# Minibinder replacements against antitermination protein NusG

The target is antitermination protein NusG from the Bacteroidota/Chlorobiota group.

Target sequence: MDDFGKRDWLVIRTRPRWEKKVYNQIVKGNINAFLPLITTIKKWSDRKKKVEIPMFNSYIFVNVNKLERQQAIQGTLGAMNYIFYNGRPARVSEQEINSIKISLRSPEKVRIENNLVMKGDYVEITSGPFMGMNGIITEIRGNYKLTVNLYELSMSLNIVINPNEIKKIEKPDEQ

Starting binder sequence: SRFQKFRRVLKKYYNLFKNPEVREAIQKNIDMVDDLMSGKISVSEAKEIVEKELQKPGLSPSQIDILELMQEFLDEQ

Folding the sequences together gives this model.
């Protein structure tokens, strides 16, 4: 329908294991949502089972204006609250959302940490499943790690990379 | 007109929401749009009213959201 008000990517905290149920309710209400899922194998006693789990436990991303923000919580069973940053709902940039989408091309190579990385060179990945991702590269004991920060969530995506798959890019100028 | 379209969206959400506090906040926005369309207030006057309302103590997060929605709309005009 008509789009009144700026839309931001926000994060809804759900009941544990309700991420898909919350996602389905929200999209039925014509709200743009993103639920990053990873396929993995779960060991259970003497069995292995293929399952889809959230990349971010109990989190779902929604692209909402101020009216949709109210709608997404009010009528959705299992939606508990928005994640906050400095007294307001935390925002995730379009670039950060895109980086999460790229990371899903090979999620077994991605680790999520509850910290930010502020020091290192800016690089772009030039080949492989994460081609096109920009981030901060650091070297630890001869290994290279690319970090994509999710700034307002105080989290990061961390990928062990081959230095032959990157090119250094220029950091934004300081004014 | 953009005012008429915005009024229709506000009315839709007024009917959708059950919380009296949220409904009242939306109704105040509807009333302001009506005042703007009739010429009782200017866009500049409406902006000043919304800014003053946002400075009041005791606003709930929903009340702030609905006021900020109006502020965003007025900023586009």
């Amino acid at each position: 329908m008509d789009d009144f008000g700026k839309r931001d990517w926000l994060v809804i905290r759900t009941r544990p294991r309700w991420e898909k149920k919350v996602y389905n309710q929200i999209v039925k209400g014509n709200i743009n949502a993103f639920l990053p899922l990873i396929t993995t194998i779960k060991k259970w006693s003497d069995r292995k089972k293929k399952v889809e789990i959230p990349m971010f436990n109990s989190y779902i991303f929604v692209n909402v204006n101020k009216l949709e923000r109210q709608q997404a919580i009010q009528g959705t069973l299992g939606a508990m609250n928005y994640i906050f940053y400095n007294g307001r709902p935390a925002r995730v940039s379009e670039q950060e959302i895109n980086s999460i989408k790229i990371s899903l091309r090979s999620p077994e190579k991605v680790r999520i940490e509850n910290n930010l990385v502020m020091k290192g060179d800016y690089v772009e990945i030039t080949s492989g499943p994460f081609m096109g991702m920009n981030g901060i590269i650091t070297e630890i004991r001869g290994n290279y790690k690319l970090t994509v920060n999710l700034y307002e969530l105080s989290m990061s995506l961390n990928i062990v990379i081959n230095p032959n798959e990157i090119k250094k890019i220029e950091k934004p100028d300081e004014q | 007109s953009r005012f008429q379209k915005f009024r229709r969206v506000l009315k839709k959400y007024y009917n959708l929401f059950k919380n009296p506090e949220v409904r009242e906040a939306i109704q105040k926005n509807i009333d302001m749009v009506d005042d703007l369309m009739s010429g009782k207030i200017s866009v500049s006057e409406a902006k000043e009213i919304v800014e003053k309302e946002l400075q009041k103590p005791g606003l709930s997060p929903s009340q702030i959201d609905i006021l900020e929605l109006m502020q965003e709309f007025l900023d586009e005009q």

All structures and binding outcomes here are model predictions, and experiments might show otherwise.

## F6H and Y13R

Q: Is this mutant predicted to bind worse than the parent sequence, initially the starting binder?

A: Yes, far worse, with no reliable pose. In the parent, binder Phe6 packs on target Phe4, while binder Tyr13 rests on target Leu67 and Gln71 and hydrogen-bonds to the latter. Either of the more polar replacements could disrupt this packing.

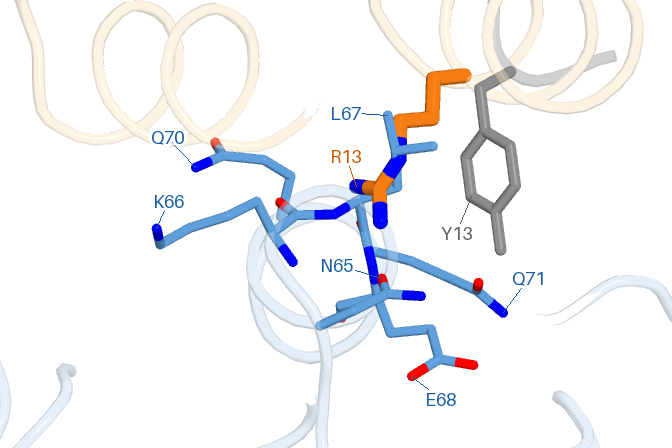
Y13R near target Leu67 and Gln71, with the old side chain gray, the new one orange and target residues blue. Each close-up shows one of several predicted models, with close polar atoms joined by dashes; the description keeps to bonds found in a majority of the models.

## F17Y and E72M

Q: How does this mutant fare against the parent sequence?

A: Far worse in prediction, and its placement is uncertain. F17Y adds a hydroxyl to a loop ring touching target Leu67, Gln70, Gln71 and Gln74. E72M removes a carboxylate that pairs with target Lys66 and hydrogen-bonds to the target's Lys6 backbone. Their effects cannot be separated.

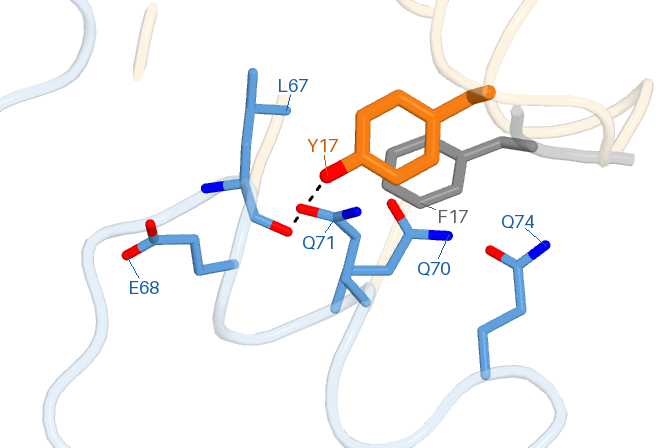
F17Y near target Leu67, Gln70, Gln71 and Gln74.

## L69E

Q: Is L69E likely to hurt the interaction?

A: Yes, severely, and no dependable pose is predicted. Binder Leu69, in helix 4, packs on target Lys66 and Leu67. Despite the nearby lysine, this spot probably needs a nonpolar side chain, since burying a charge is costly.

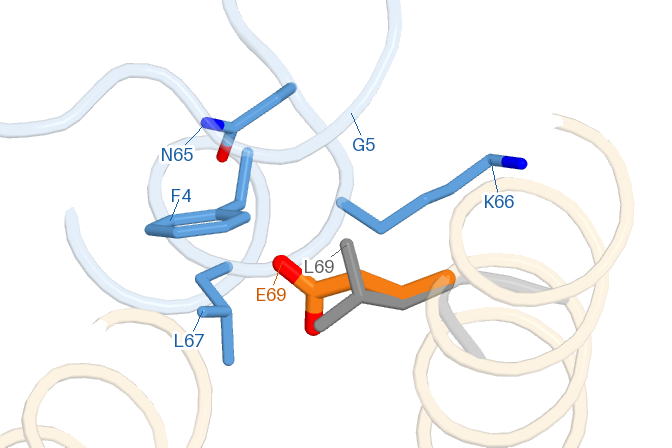
L69E near target Lys66 and Leu67.

## Y13E

Q: Does Y13E make a weaker binder?

A: Yes, much weaker in prediction, without a settled pose. Glutamate can hydrogen-bond, but it probably cannot cover target Leu67 and Gln71 as the binder's tyrosine ring does.

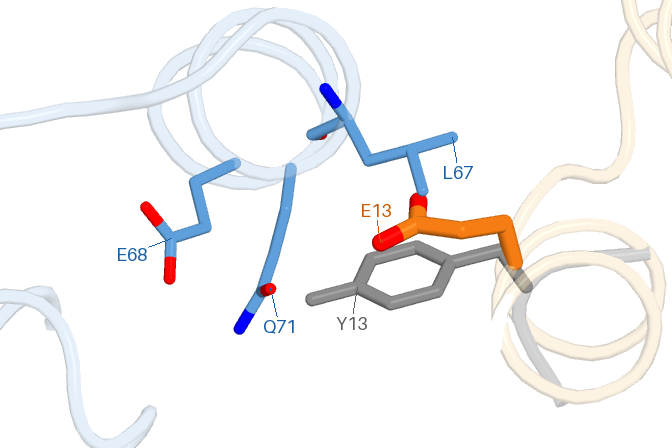
Y13E near target Leu67, Glu68 and Gln71.

## D65I

Q: Does D65I leave binding better or worse?

A: Far worse, says the model, which cannot place the mutant reliably. Binder Asp65 touches target Lys66, forms a salt bridge with target Arg69 and hydrogen-bonds to target Gln70. Isoleucine can make neither polar bond, which likely explains the loss.

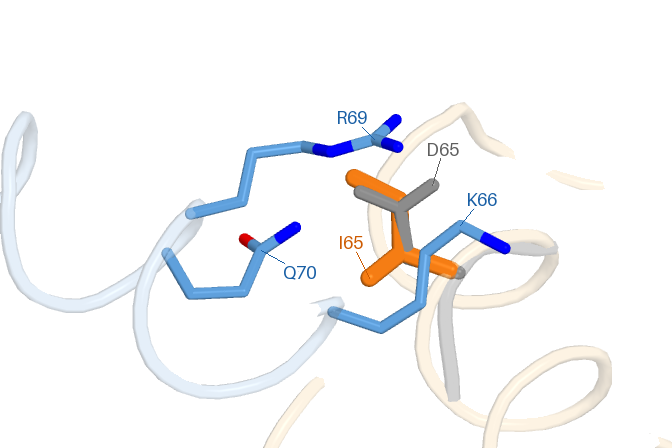
D65I near target Lys66, Arg69 and Gln70.

## V9E

Q: Is the V9E mutant a worse binder than the parent sequence?

A: Yes, it is predicted to bind far worse. Binder Val9, in helix 1, packs on target Asp2 and Phe4. Glutamate keeps only the Phe4 contact, and binder Glu72 loses its hydrogen bond to the target's Lys6 backbone. The acidic Asp2 may repel the new charge.

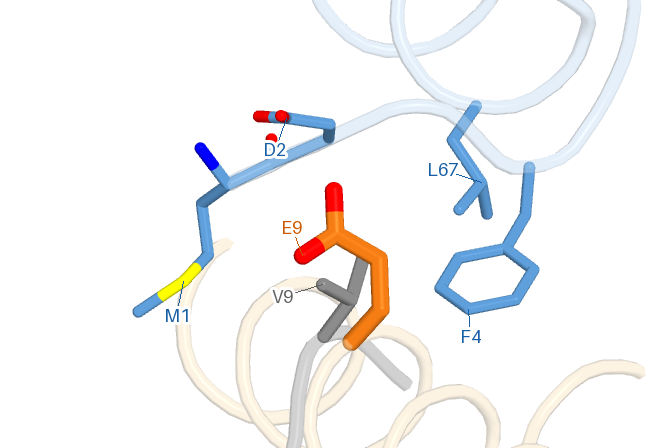
V9E near target Asp2 and Phe4.

## R2A and F6K

Q: How does this pair fare against the target?

A: Far worse in the model, with no trustworthy pose. Binder Arg2 and Phe6 both pack on target Phe4. Shortening one and charging the other probably leaves that ring poorly covered, though either could be responsible.

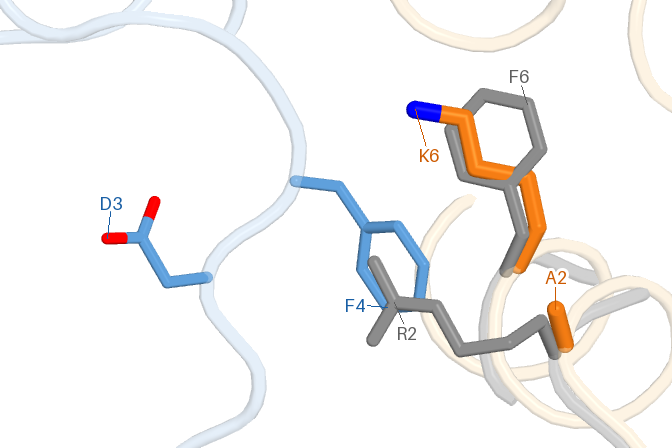
R2A and F6K near target Asp3 and Phe4.

## P61Q and I66M

Q: Are these replacements likely to hurt the interaction?

A: No, they are predicted to help, and this mutant becomes the parent sequence. Binder Ile66 only grazes target Leu67, whereas the longer, flexible methionine packs on target Lys66 and Leu67. Binder Pro61 has no lasting contact, while glutamine brushes target Arg69, Phe84 and Pro89. Binder Ser62 loses its hydrogen bond to target Gln70. Added packing may explain the gain, but neither replacement is tested alone.

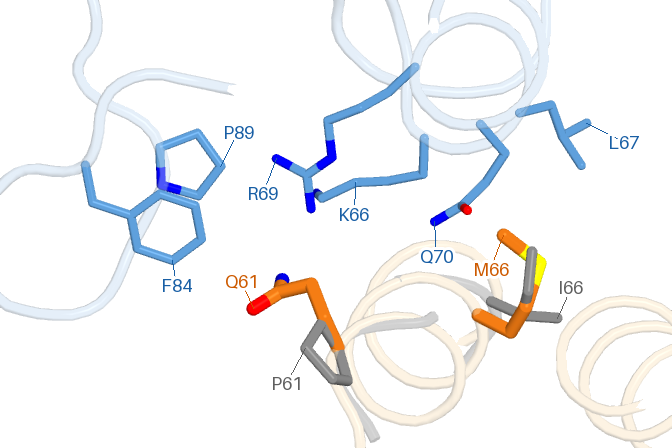
I66M and P61Q near target Lys66, Leu67, Arg69, Phe84 and Pro89.

## F17L

Q: Does F17L weaken binding?

A: No, predicted binding is stronger, and F17L joins the parent sequence. Leucine packs on target Gln70 and Gln71, as phenylalanine does. Elsewhere, binder Lys18, Val22 and Ile26 gain contacts with target Gln74, Gln70 and Leu67, respectively, although binder Asp65 loses its hydrogen bond to target Gln70. The smaller side chain may let the loop and helix 2 settle closer.

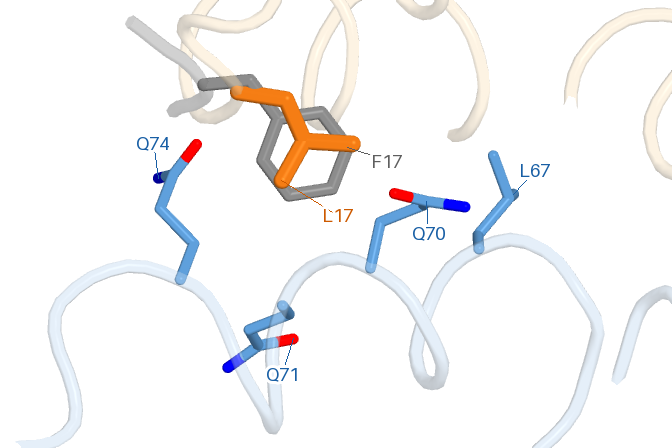
F17L near target Leu67, Gln70, Gln71 and Gln74.

## L17F and M66I

Q: Do these reversions leave binding better or worse?

A: Worse, by prediction. Binder Phe17 adds contacts with target Leu67 and Gln74, but binder Ile66 only skims target Lys66 and Leu67, where methionine packs. Binder Ser62 and Asp65 regain hydrogen bonds to target Gln70, while binder Tyr13 loses target Gln71 and binder Leu16 loses its backbone bond to target Gln74. More contacts at one position need not improve the whole fit.

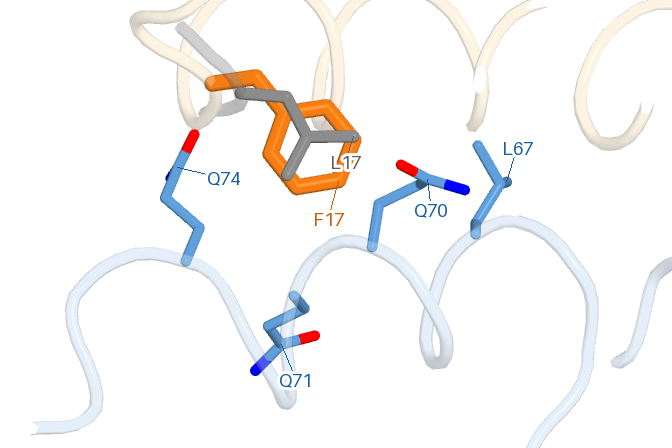
L17F near target Leu67, Gln70, Gln71 and Gln74.

## D65Q and E68D

Q: Is this mutant a worse binder than the parent sequence?

A: Yes, far worse in prediction, with no clear pose. Binder Asp65 and Glu68 form salt bridges with target Arg69 and Lys66, respectively. One replacement removes a charge and the other shortens its reach, so both bridges may suffer.

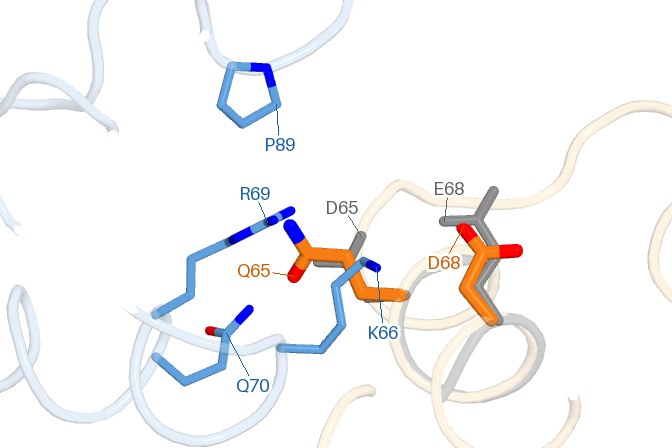
D65Q and E68D near target Lys66 and Arg69.

## R2K and Y13F

Q: How does this mutant compare with the parent sequence?

A: It fares far worse computationally, and its pose is unresolved. R2K alters a binder side chain lying on target Phe4. Y13F keeps the ring that meets target Leu67, Glu68 and Gln71 but removes the hydroxyl bonded to Gln71. That bond may matter, though R2K could also contribute.

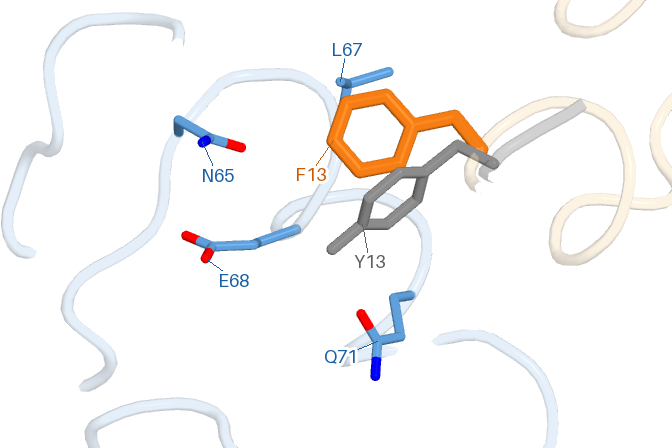
Y13F near target Leu67, Glu68 and Gln71.

## E68K

Q: Is E68K likely to hurt the interaction?

A: Yes, greatly, and the model finds no convincing pose. Binder Glu68 forms a salt bridge with target Lys66, so reversing its charge probably turns attraction into repulsion.

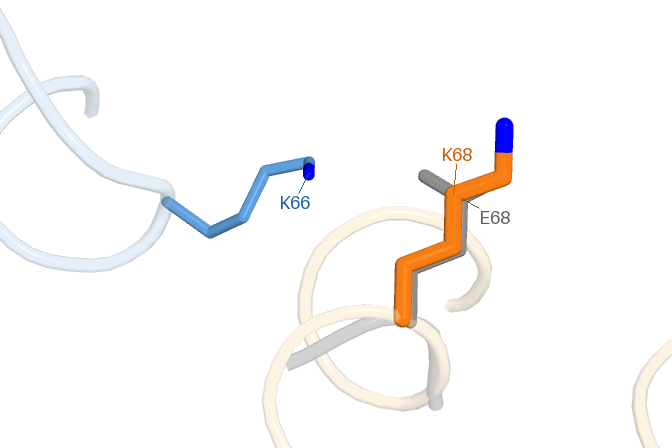
E68K near target Lys66.

## Q55A and E76K

Q: Does this pair make a weaker binder?

A: Yes, predicted binding is weaker. Neither binder position, in helices 3 and 4 respectively, touches the target consistently before or after, so the contacts do not explain this result.

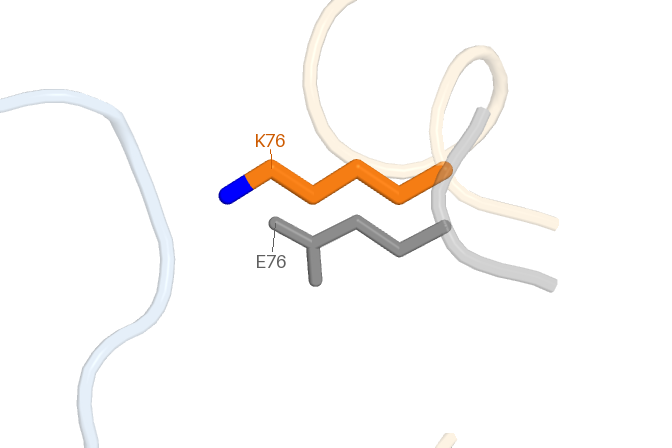
E76K, with no target residue close enough to draw.

## K5E and Q61E

Q: Do these replacements leave binding better or worse?

A: Neither; predicted binding is about equal, and the parent sequence stays. Binder position 5 packs on target Phe4 with either charge. Binder Gln61 grazes target Arg69 and the loop around Pro89, whereas glutamate forms a salt bridge with Arg69 and packs on target Phe84. The pair brings no net gain despite the new bridge.

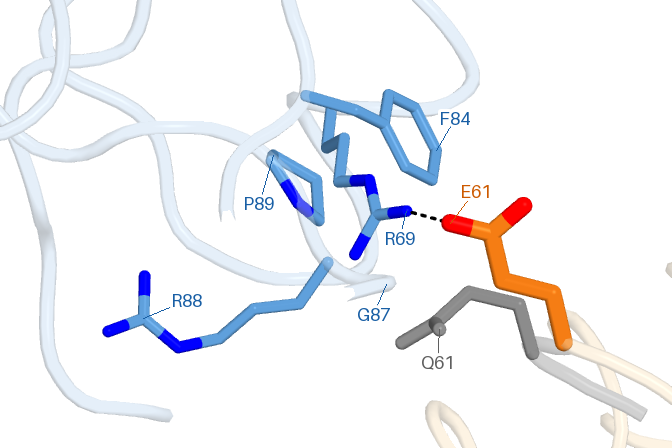
Q61E near target Arg69, Phe84 and Pro89.

## K18S

Q: Is the K18S mutant a worse binder than the parent sequence?

A: No, predicted binding is about the same, and the replacement is not kept. Serine retains this binder loop's backbone hydrogen bond to target Gln74 and trades lysine's packing there for another hydrogen bond. Binder Asp65 also regains its bond to target Gln70. The backbone contact may matter more here than the side chain.

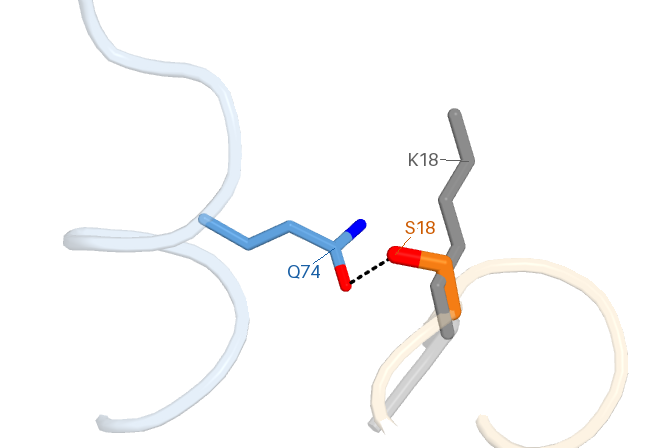
K18S near target Gln74.

## L17F and E68I

Q: How does this pair fare against the target?

A: Far worse in prediction, with no credible pose. L17F restores the less favored ring beside target Gln70 and Gln71, while E68I removes the binder's charge at that position opposite target Lys66. Both plausibly contribute.

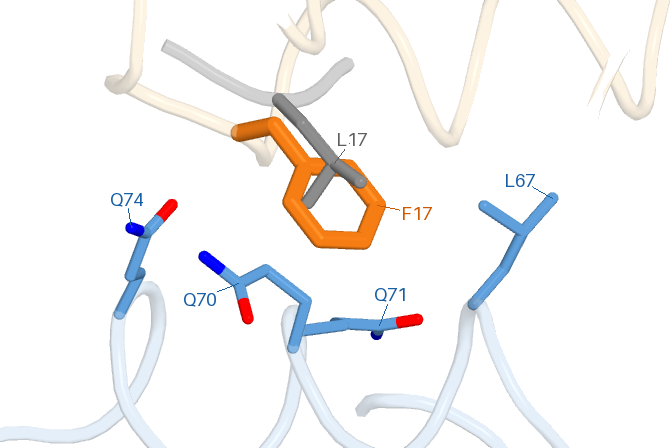
L17F near target Leu67, Gln70, Gln71 and Gln74.

## The final design and what the target wants

The best design carries P61Q, I66M and F17L. It is predicted to bind far better than the starting binder, with a confidently modelled interface.

Final binder sequence: SRFQKFRRVLKKYYNLLKNPEVREAIQKNIDMVDDLMSGKISVSEAKEIVEKELQKPGLSQSQIDMLELMQEFLDEQ

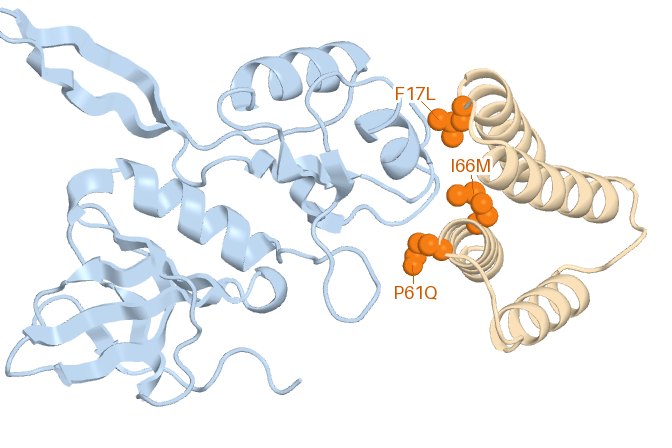
The final complex, with the target pale blue, the binder pale orange and side chains that differ from the start as orange spheres.

The predictions favor covering two nonpolar target residues. Target Phe4 is enclosed by binder Arg2, Lys5, Phe6, Val9 and Phe73, and target Leu67 by binder Tyr13, Ile26, Met66 and Leu69. Along the target's Gln70, Gln71 and Gln74, they favor a binder with tyrosine at 13 for packing and hydrogen bonding, leucine over phenylalanine at 17, and backbone hydrogen bonds from 16 and 18.

They also favor acidic binder side chains facing the target's positive charges: Asp65 for target Arg69, and Glu68 and probably Glu72 for target Lys66. Binder positions 5, 18 and 61 appear more tolerant. The predictions argue against introducing acids at binder positions 9, 13 or 69, making 65 nonpolar, or reversing the charge at 68.